Designing an antibody Fv against dynein light chain

The target is dynein light chain from Oligohymenophorea: MNHEPEVKATDMEEDMIKRVKEIAINAVKEYKQEKQIAHYIKYEFDKIDGYGWNCIVGRNFGSHIIHQTKKYIFFKINELCLLLWKA

The starting Fv, with each chain numbered sequentially: VH: QVQLQQSGPRLVRPSQTLSLTCAISGDSNEDDLIQESWIRQSPSRGLEWLGRTSVYSPEVNYYAVSVKSRITVNPDTSRNQFTLQLNSVTPEDTALYYCARRVMDIDTEELTVYWGQGTLVTVSS VL: QSALTQPASVSGSPGQSITISCTGTSSDVRYMYYISWYQQHPDKAPKVLLYDVIRRPSGVSSRFSGSKSGNTASLTISGLQAEDQADYHCSSYPSNKILVFGGGTKLTVL

Modelled complex:
């Protein structure tokens, strides 16, 4: 129930990390499907920081991506892995 | 297709609770992004969003600051409806009340907004 | 005091183009990022014309177009027709938690 996001890798500054955590918590509280959660997080970050954000939500995946400086975070909420970046 | 039918009283006395129900007919796609809201309209304030609940998680609710202390929006997915309760009404709550369902197709991002027929509620002694 | 300001009224003649503005009053940039437009005829519920600034739902005429420059979004109606006489409302979603409407604009077709 009280599932604190666990940051695994990021180059974001602390104020952005706090915002990621808040938005992700709200997403998983409201939505159940990974696709819905990813859409919500991406859409909210486009509003905050401009177009170009991408989000993958799933339980097990590999990734290799290119991202803007300070616009990358990989984190978990329980068994759910979340990757958010701006290309 | 989706239709919203409102019901509730047209006259409410000051200090009482205004209660309205919005019944939804038609199918929805569980994959879509759905929000169910109440909106009111008056000549002095125009359209005013009051709040919404979550179709997916009934305990998730968001309300406009102006009514936050007095409002409850309740989903009832088992009866395919949602309700508005506005406590301690005054004549300033007189308005035309609408329910609305906002549906965004998650794959195409096409938006559809369905509205109820509207209920004119007068708060008067 | 809405966070979105619209002119109270605009008018135009059939066949002309008209533009309705929606200007943000908040310093929060999220208020102007995604703007929607609704058309409302007398005694009817609003109907979405545009969302996300420029997108038209299926079934909405291409005579309706949207744009944004700086702190102002615009709805343009080309080839004005008598049935376009209505109230027009802009709105925004500055966050998932809040929706706001502008004050509305009455369009008169002369």
């Amino acid at each position: 129930m009280n599932h604190e996001p666990e940051v695994k890798a990021t180059d974001m500054e602390e104020d952005m990390i706090k915002r990621v955590k808040e938005i992700a918590i709200n997403a998983v509280k409201e939505y159940k499907q990974e696709k819905q959660i990813a859409h919500y997080i991406k859409y909210e970050f486009d509003k905050i920081d401009g177009y170009g954000w991408n989000c993958i939500v799933g339980r097990n995946f590999g990734s290799h991506i290119i991202h803007q400086t300070k616009k990358y975070i990989f984190f978990k909420i329980n068994e759910l892995c979340l990757l958010l970046w701006k290309a | 297709q989706v239709q919203l039918q409102q019901s509730g009283p047209r006259l409410v006395r000051p200090s009482q609770t205004l209660s309205l129900t919005c019944a939804i007919s038609g199918d929805s796609n569980e994959d879509d992004l759905i929000q169910e809201s109440w909106i009111r309209q008056s000549p002095s304030r125009g359209l005013e969003w009051l709040g919404r609940t979550s179709v997916y998680s009934p305990e998730v609710n968001y309300y406009a600051v102006s009514v936050k202390s007095r409002i409850t929006v309740n989903p009832d997915t088992s009866r395919n409806q949602f309700t508005l309760q506005l406590n301690s009404v005054t004549p300033e709550d007189t308005a035309l009340y609408y329910c609305a369902r906002r549906v965004m197709d998650i794959d195409t991002e096409e938006l559809t907004v369905y509205w109820g027929q509207g209920t004119l509620v007068t708060v008067s002694s | 005091q809405s966070a979105l300001t619209q002119p109270a009224s605009v008018s135009g003649s059939p066949g002309q183009s008209i533009t309705i503005s929606c200007t943000g009053t908040s310093s929060d940039v999220r208020y102007m990022y995604y703007i929607s437009w609704y058309q409302q005829h007398p005694d009817k519920a609003p109907k979405v014309l545009l969302y996300d600034v420029i997108r038209r739902p299926s079934g909405v005429s291409s005579r309706f177009s949207g744009s944004k420059s700086g702190n102002t979004a615009s709805l343009t109606i080309s080839g004005l027709q008598a049935e376009d006489q209505a109230d027009y409302h802009c709105s925004s979603y500055p966050s998932n938690k809040i929706l706001v409407f502008g004050g509305g604009t009455k369009l008169t077709v002369l």

Every structure and binding effect described here is predicted by computation, not measured.

What happens with heavy-chain Tyr56 to His, at a CDR-H2 position that rests against target Tyr31?

Prediction: The edit is beneficial, and this mutant becomes the baseline, the design on which further edits are made. Histidine keeps the contact with target Tyr31, while heavy-chain Glu109 gains packing and a hydrogen bond with target His39. The smaller ring may let the Fv settle more comfortably.

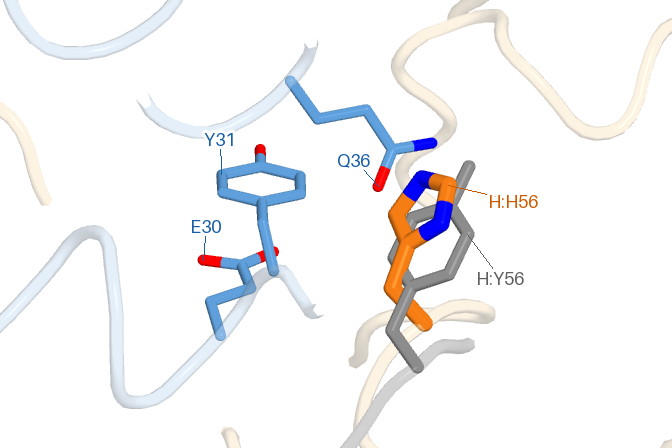
Heavy-chain Tyr56 to His, with the old side chain gray, the new one orange, and target Glu30, Tyr31 and Gln36 blue. Each close-up shows one of several predicted models, with close polar atoms joined by dashes; the text goes by what most predictions agree on, which may be fewer bonds.

Heavy-chain Gln35, in CDR-H1, only grazes target Tyr31. What does Gln35 to His do?

Prediction: Predicted affinity increases, and the edit is kept. Histidine hydrogen-bonds to target Glu30 and Tyr31 and lies against the glutamate, so a rigid polar ring probably suits this spot better than a flexible amide. Farther off, light-chain Tyr34 gains a hydrogen bond to target Glu44 and light-chain Asp52 a salt bridge to target Lys47, while heavy-chain Glu109 moves from target His39 to Tyr43.

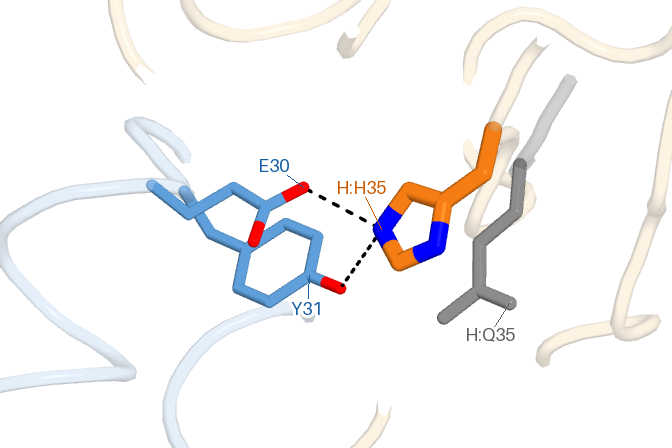
Heavy-chain Gln35 to His, beside target Glu30 and Tyr31.

In CDR-H3, heavy-chain Glu109 now leans on target Tyr43. In CDR-L3, light-chain Ser95 hydrogen-bonds to target Glu44 and, through its backbone, to target Tyr40. How do Glu109 to Asp and Ser95 to Asn fare together?

Prediction: The mutant scores above the baseline and replaces it. Asn95 makes the same bonds as serine, while Asp109 stays against target Tyr43 and adds a hydrogen bond to target His39. The shorter acid may place its carboxylate better, though neither edit can be credited alone.

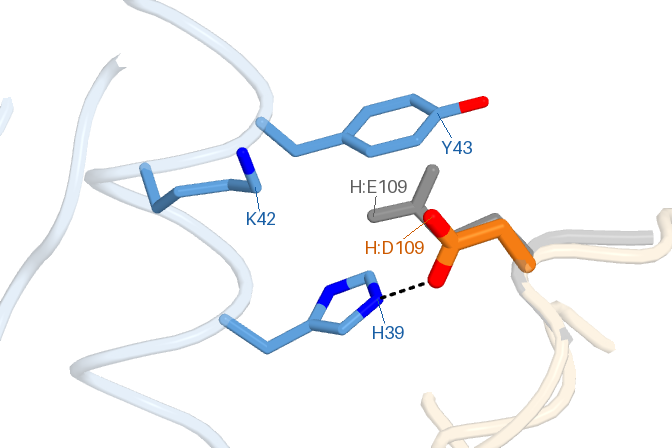
Heavy-chain Glu109 to Asp, with target His39, Lys42 and Tyr43.

The backbone of heavy-chain Glu30, in CDR-H1, hydrogen-bonds to target Gln36. What follows from heavy-chain Glu30 to Asn?

Prediction: The edit is neutral, and the baseline stays. Asparagine makes the same backbone bond, which likely explains why the side chain's charge matters little.

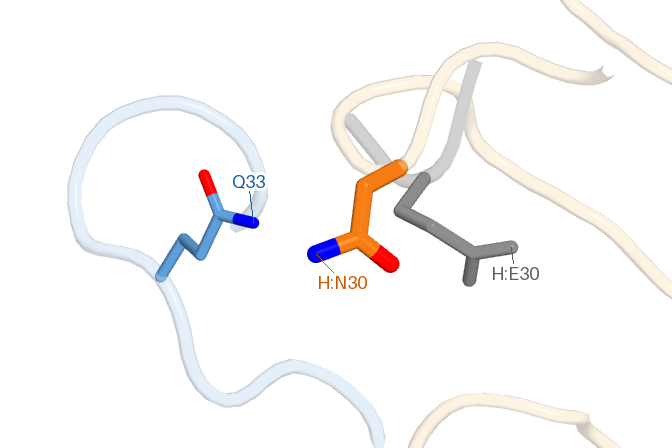
Heavy-chain Glu30 to Asn, near target Gln33.

Heavy-chain Arg52, in CDR-H2, forms a salt bridge with target Glu30, and light-chain Tyr51, in the framework, brushes target Tyr43. What is the effect of Arg52 to Gly with Tyr51 to Arg?

Prediction: The pair is strongly deleterious and is dropped. The mutant cannot be placed reliably on the target, so its contacts are unknown. Glycine cannot form the salt bridge, which is a plausible cause, but the light-chain edit may contribute.

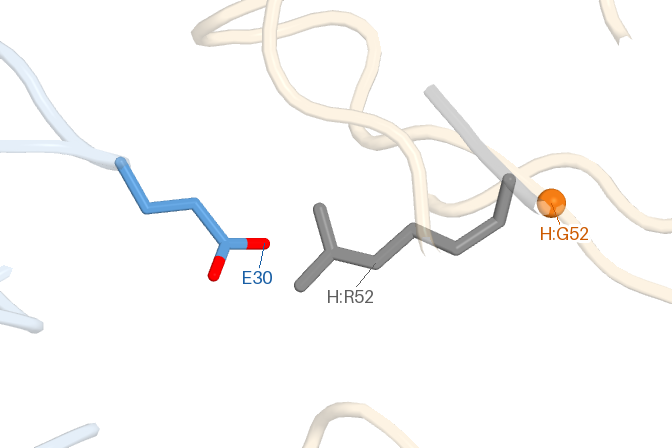
Heavy-chain Arg52 to Gly, with target Glu30.

Heavy-chain Leu33, in CDR-H1, sits against target Tyr31 and His39, and heavy-chain His56 touches the same tyrosine. What about Leu33 to Phe combined with His56 to Leu?

Prediction: This mutant comes out behind and is set aside. Phe33 keeps the old contacts and reaches target Gln36, but Leu56 leaves target Tyr31. Heavy-chain His35 loses its hydrogen bond to that tyrosine, and heavy-chain Glu30 its backbone bond to target Gln36. The added packing seems not to repay these losses, though this mutant cannot separate the two edits.

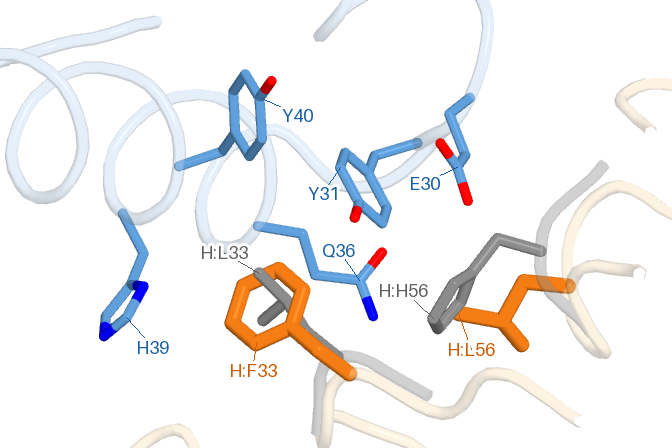
Heavy-chain Leu33 to Phe and His56 to Leu, among target Glu30, Tyr31, Gln36, His39 and Tyr40.

In CDR-H3, heavy-chain Ile106 lies against target Gln36 and His39, while heavy-chain Asp109 bonds to that histidine and touches target Tyr43. Where do Ile106 to Gln and Asp109 to Lys lead?

Prediction: Predicted affinity is much lower, and neither edit is kept. Gln106 contacts target Lys35 and Gln36 and hydrogen-bonds to target His39, but Lys109 hardly reaches the target. Heavy-chain Met104 and light-chain Asp52 also stop packing against target Tyr43. The charge reversal may unsettle this patch, although losing the hydrophobic isoleucine could matter too.

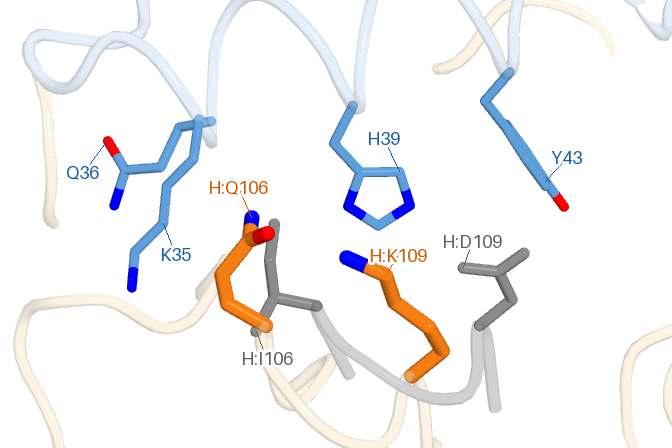
Heavy-chain Ile106 to Gln and Asp109 to Lys, with target Lys35, Gln36, His39 and Tyr43.

Heavy-chain Arg52 pairs its positive charge with target Glu30. How does Arg52 to Tyr compare?

Prediction: It scores far below the baseline, so arginine stays. Tyrosine hydrogen-bonds to target Glu30, but the salt bridge is gone and, among other shifts, heavy-chain His35 no longer packs against that glutamate. An uncharged hydroxyl appears to be a poor substitute for a positive partner.

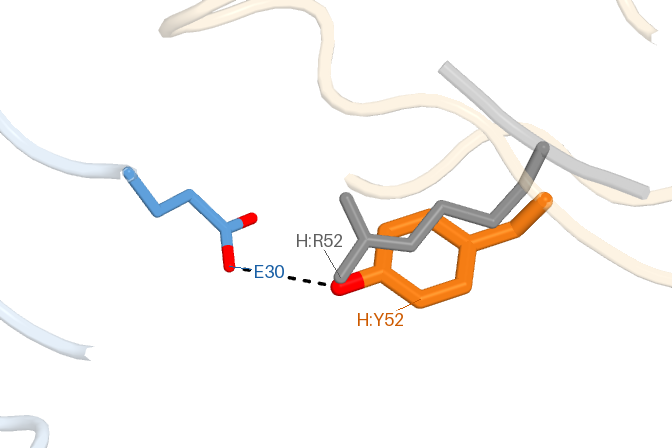
Heavy-chain Arg52 to Tyr, beside target Glu30.

The ring of heavy-chain His56 rests on target Tyr31. What does His56 to Leu do by itself?

Prediction: Predicted affinity decreases, and histidine is retained. Leucine leaves target Tyr31 and only skims target Lys32 and Gln36. Hydrogen bonds from heavy-chain His35 to target Tyr31 and from heavy-chain Ser57 to target Lys32 disappear. Both tyrosine and histidine hold the contact that leucine loses, suggesting that a flat ring fits here. This edit could also account for the decline seen when it was paired with Phe33.

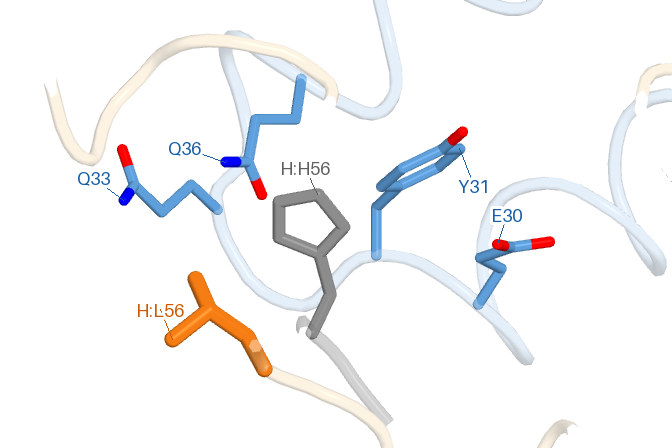
Heavy-chain His56 to Leu, with target Glu30, Tyr31, Gln33 and Gln36.

Light-chain Tyr34, in CDR-L1, hydrogen-bonds to target Glu44 and lies against both it and target Lys47. What comes of Tyr34 to Glu?

Prediction: The mutant is about level with the baseline and is not adopted. Glutamate keeps only the contact with target Lys47, and light-chain Asp52 loses its salt bridge to that lysine. The contacts do not explain why these losses cost so little.

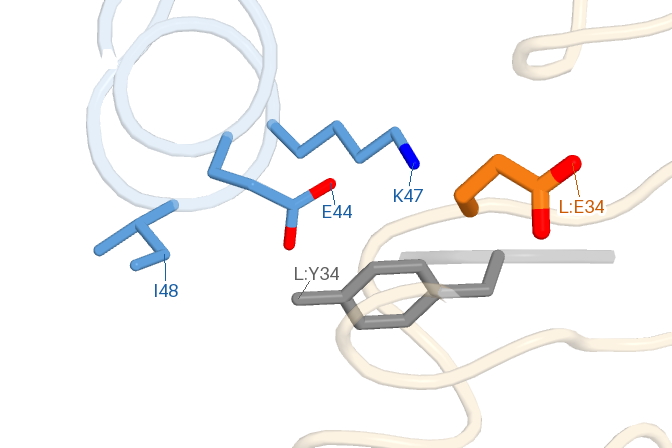
Light-chain Tyr34 to Glu, near target Glu44, Lys47 and Ile48.

Heavy-chain Met104, in CDR-H3, touches target Tyr43, and light-chain Tyr33, in CDR-L1, lies across target Lys47 and Ile48. What if Met104 to Ile and Tyr33 to Arg are made together?

Prediction: Predicted affinity is essentially unchanged, and the baseline stands. Arg33 preserves the packing but comes near the like charge of target Arg19, while Ile104 only grazes target His39. Heavy-chain Ile106 and Asp109 gain contacts with that histidine as light-chain Asp52 lets go of target Tyr43. Gains and losses may cancel.

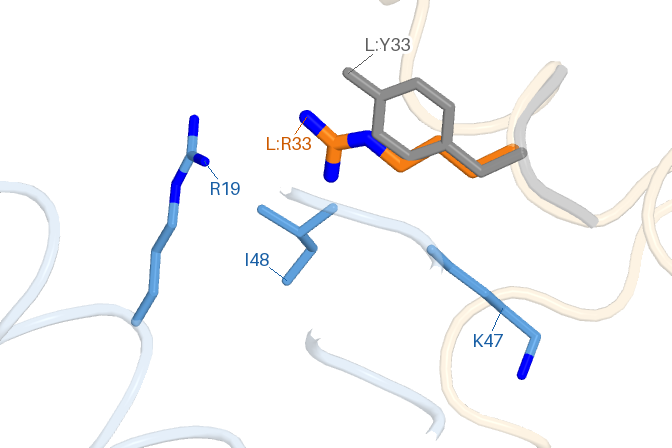
Light-chain Tyr33 to Arg, with target Arg19, Lys47 and Ile48.

Heavy-chain Ser54, in CDR-H2, sits against target Glu30 and hydrogen-bonds to it. How does Ser54 to His turn out?

Prediction: It comes out far behind and is discarded. Histidine touches target Glu30 and Tyr31 but lacks the hydrogen bond. Heavy-chain His56 loses target Tyr31, and heavy-chain Ser57 loses its bonds to target Lys32 and the backbone of target Lys29. The ring probably crowds a space suited to a small hydroxyl, displacing its neighbours in the loop.

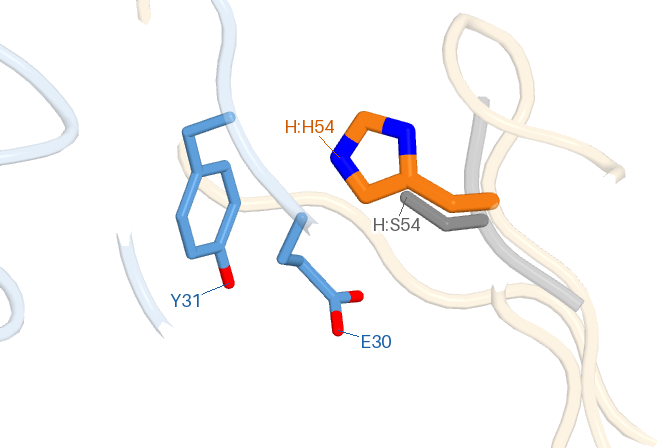
Heavy-chain Ser54 to His, beside target Glu30 and Tyr31.

Heavy-chain Val60, also in CDR-H2, is in contact with target Glu30. What is the result of Val60 to Tyr?

Prediction: The edit is deleterious, and valine remains. Tyrosine touches target Lys29 as well as Glu30, but heavy-chain His35 loses its packing against that glutamate and its hydrogen bond to target Tyr31. The extra bulk seems to disturb more useful contacts than it adds.

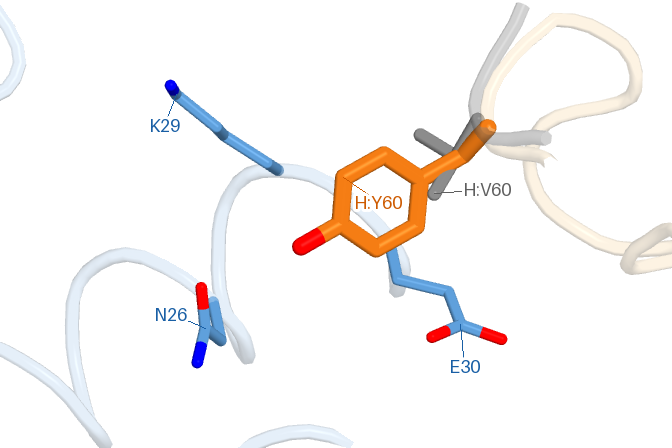
Heavy-chain Val60 to Tyr, with target Asn26, Lys29 and Glu30.

Heavy-chain Arg52 to Lys keeps a positive charge at the position that bridges to target Glu30. How does it fare?

Prediction: Lysine scores below the baseline, though less severely than tyrosine, and is not kept. The salt bridge survives, but among other shifts heavy-chain Val60 loses contact with target Glu30. Charge seems to supply only part of what is needed, and arginine's broad, flat guanidinium group may supply the rest through its fit to the carboxylate.

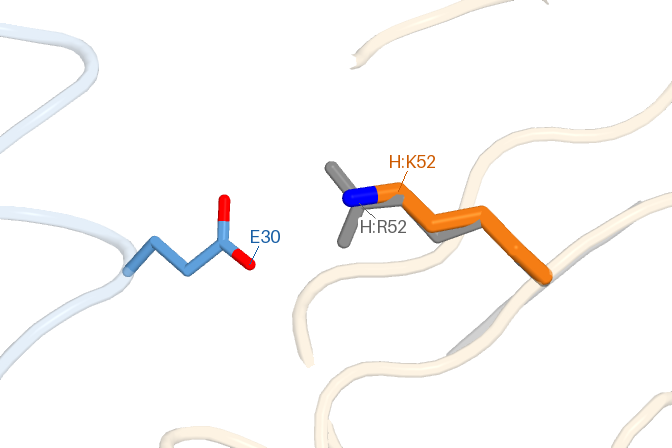
Heavy-chain Arg52 to Lys, next to target Glu30.

Heavy-chain Met104 lies against the ring of target Tyr43. What does Met104 to Phe bring?

Prediction: Predicted affinity is lower, so methionine stays. Phenylalanine contacts both target Tyr43 and His39, while light-chain Tyr34 stops packing against target Glu44. These contacts offer no clear explanation, although a rigid ring may be harder to accommodate than methionine or isoleucine.

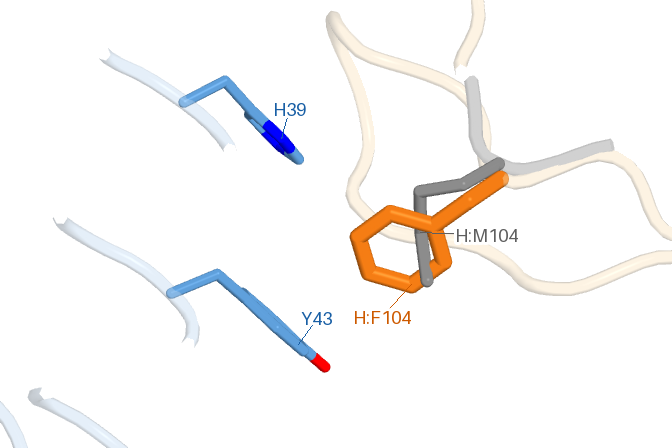
Heavy-chain Met104 to Phe, with target His39 and Tyr43.

Light-chain Asn96, in CDR-L3, makes only glancing contact with target Tyr40, Glu44 and Lys47. What happens with Asn96 to Gln?

Prediction: The edit is neutral and is not carried forward. Glutamine brushes target Tyr31, Tyr40, Tyr43 and Glu44, and some packing shifts elsewhere. Neither amide engages the target firmly, which may be why the extra length makes little difference.

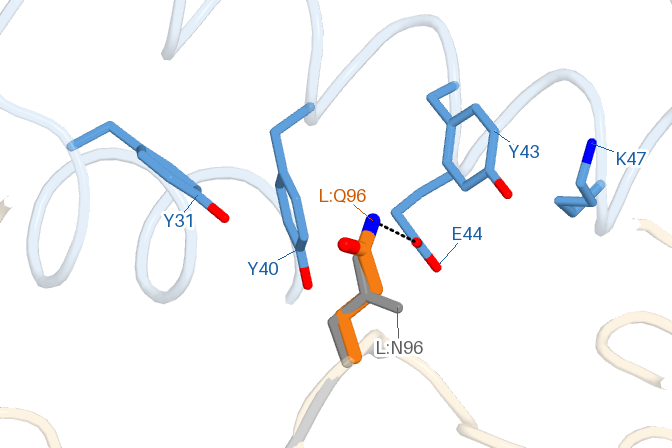
Light-chain Asn96 to Gln, among target Tyr31, Tyr40, Tyr43, Glu44 and Lys47.

The best design overall carries heavy-chain Tyr56 to His, Gln35 to His and Glu109 to Asp, with light-chain Ser95 to Asn. Its predicted affinity is much higher than that of the starting Fv, and its interface is modelled with confidence.

Its sequence is: VH: QVQLQQSGPRLVRPSQTLSLTCAISGDSNEDDLIHESWIRQSPSRGLEWLGRTSVHSPEVNYYAVSVKSRITVNPDTSRNQFTLQLNSVTPEDTALYYCARRVMDIDTDELTVYWGQGTLVTVSS VL: QSALTQPASVSGSPGQSITISCTGTSSDVRYMYYISWYQQHPDKAPKVLLYDVIRRPSGVSSRFSGSKSGNTASLTISGLQAEDQADYHCSSYPNNKILVFGGGTKLTVL

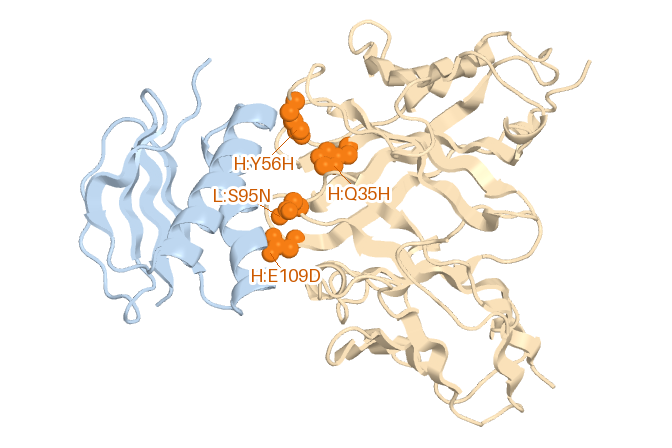
The whole final complex, with the target pale blue, the binder pale orange, and side chains that differ from the start as orange spheres.

The predictions favor, above all, a close polar fit around target Glu30 and Tyr31. On the heavy chain, that means arginine at 52 for the salt bridge, histidine at 35 for hydrogen bonds, a small serine at 54, a compact valine at 60, and a ring at 56, preferably histidine. Along the target helix bearing Gln36, His39 and Tyr43, the favored design uses aliphatic heavy-chain Leu33, Met104 and Ile106 with a short acid at 109, though the evidence for 33, 106 and 109 comes only from paired edits.

The light chain covers target Tyr40, Tyr43, Glu44, Lys47 and Ile48 through its Tyr33, Tyr34, Asp52 and Asn95, and it appears more tolerant, at least at positions 33, 34 and 96. On the heavy chain, the predictions argue against replacing Arg52, putting leucine at 56, placing bulky rings at 54, 60 or 104, and combining a polar 106 with a positive 109. A larger side chain that touches more of the target often comes out behind in the prediction when its neighbours lose their hydrogen bonds.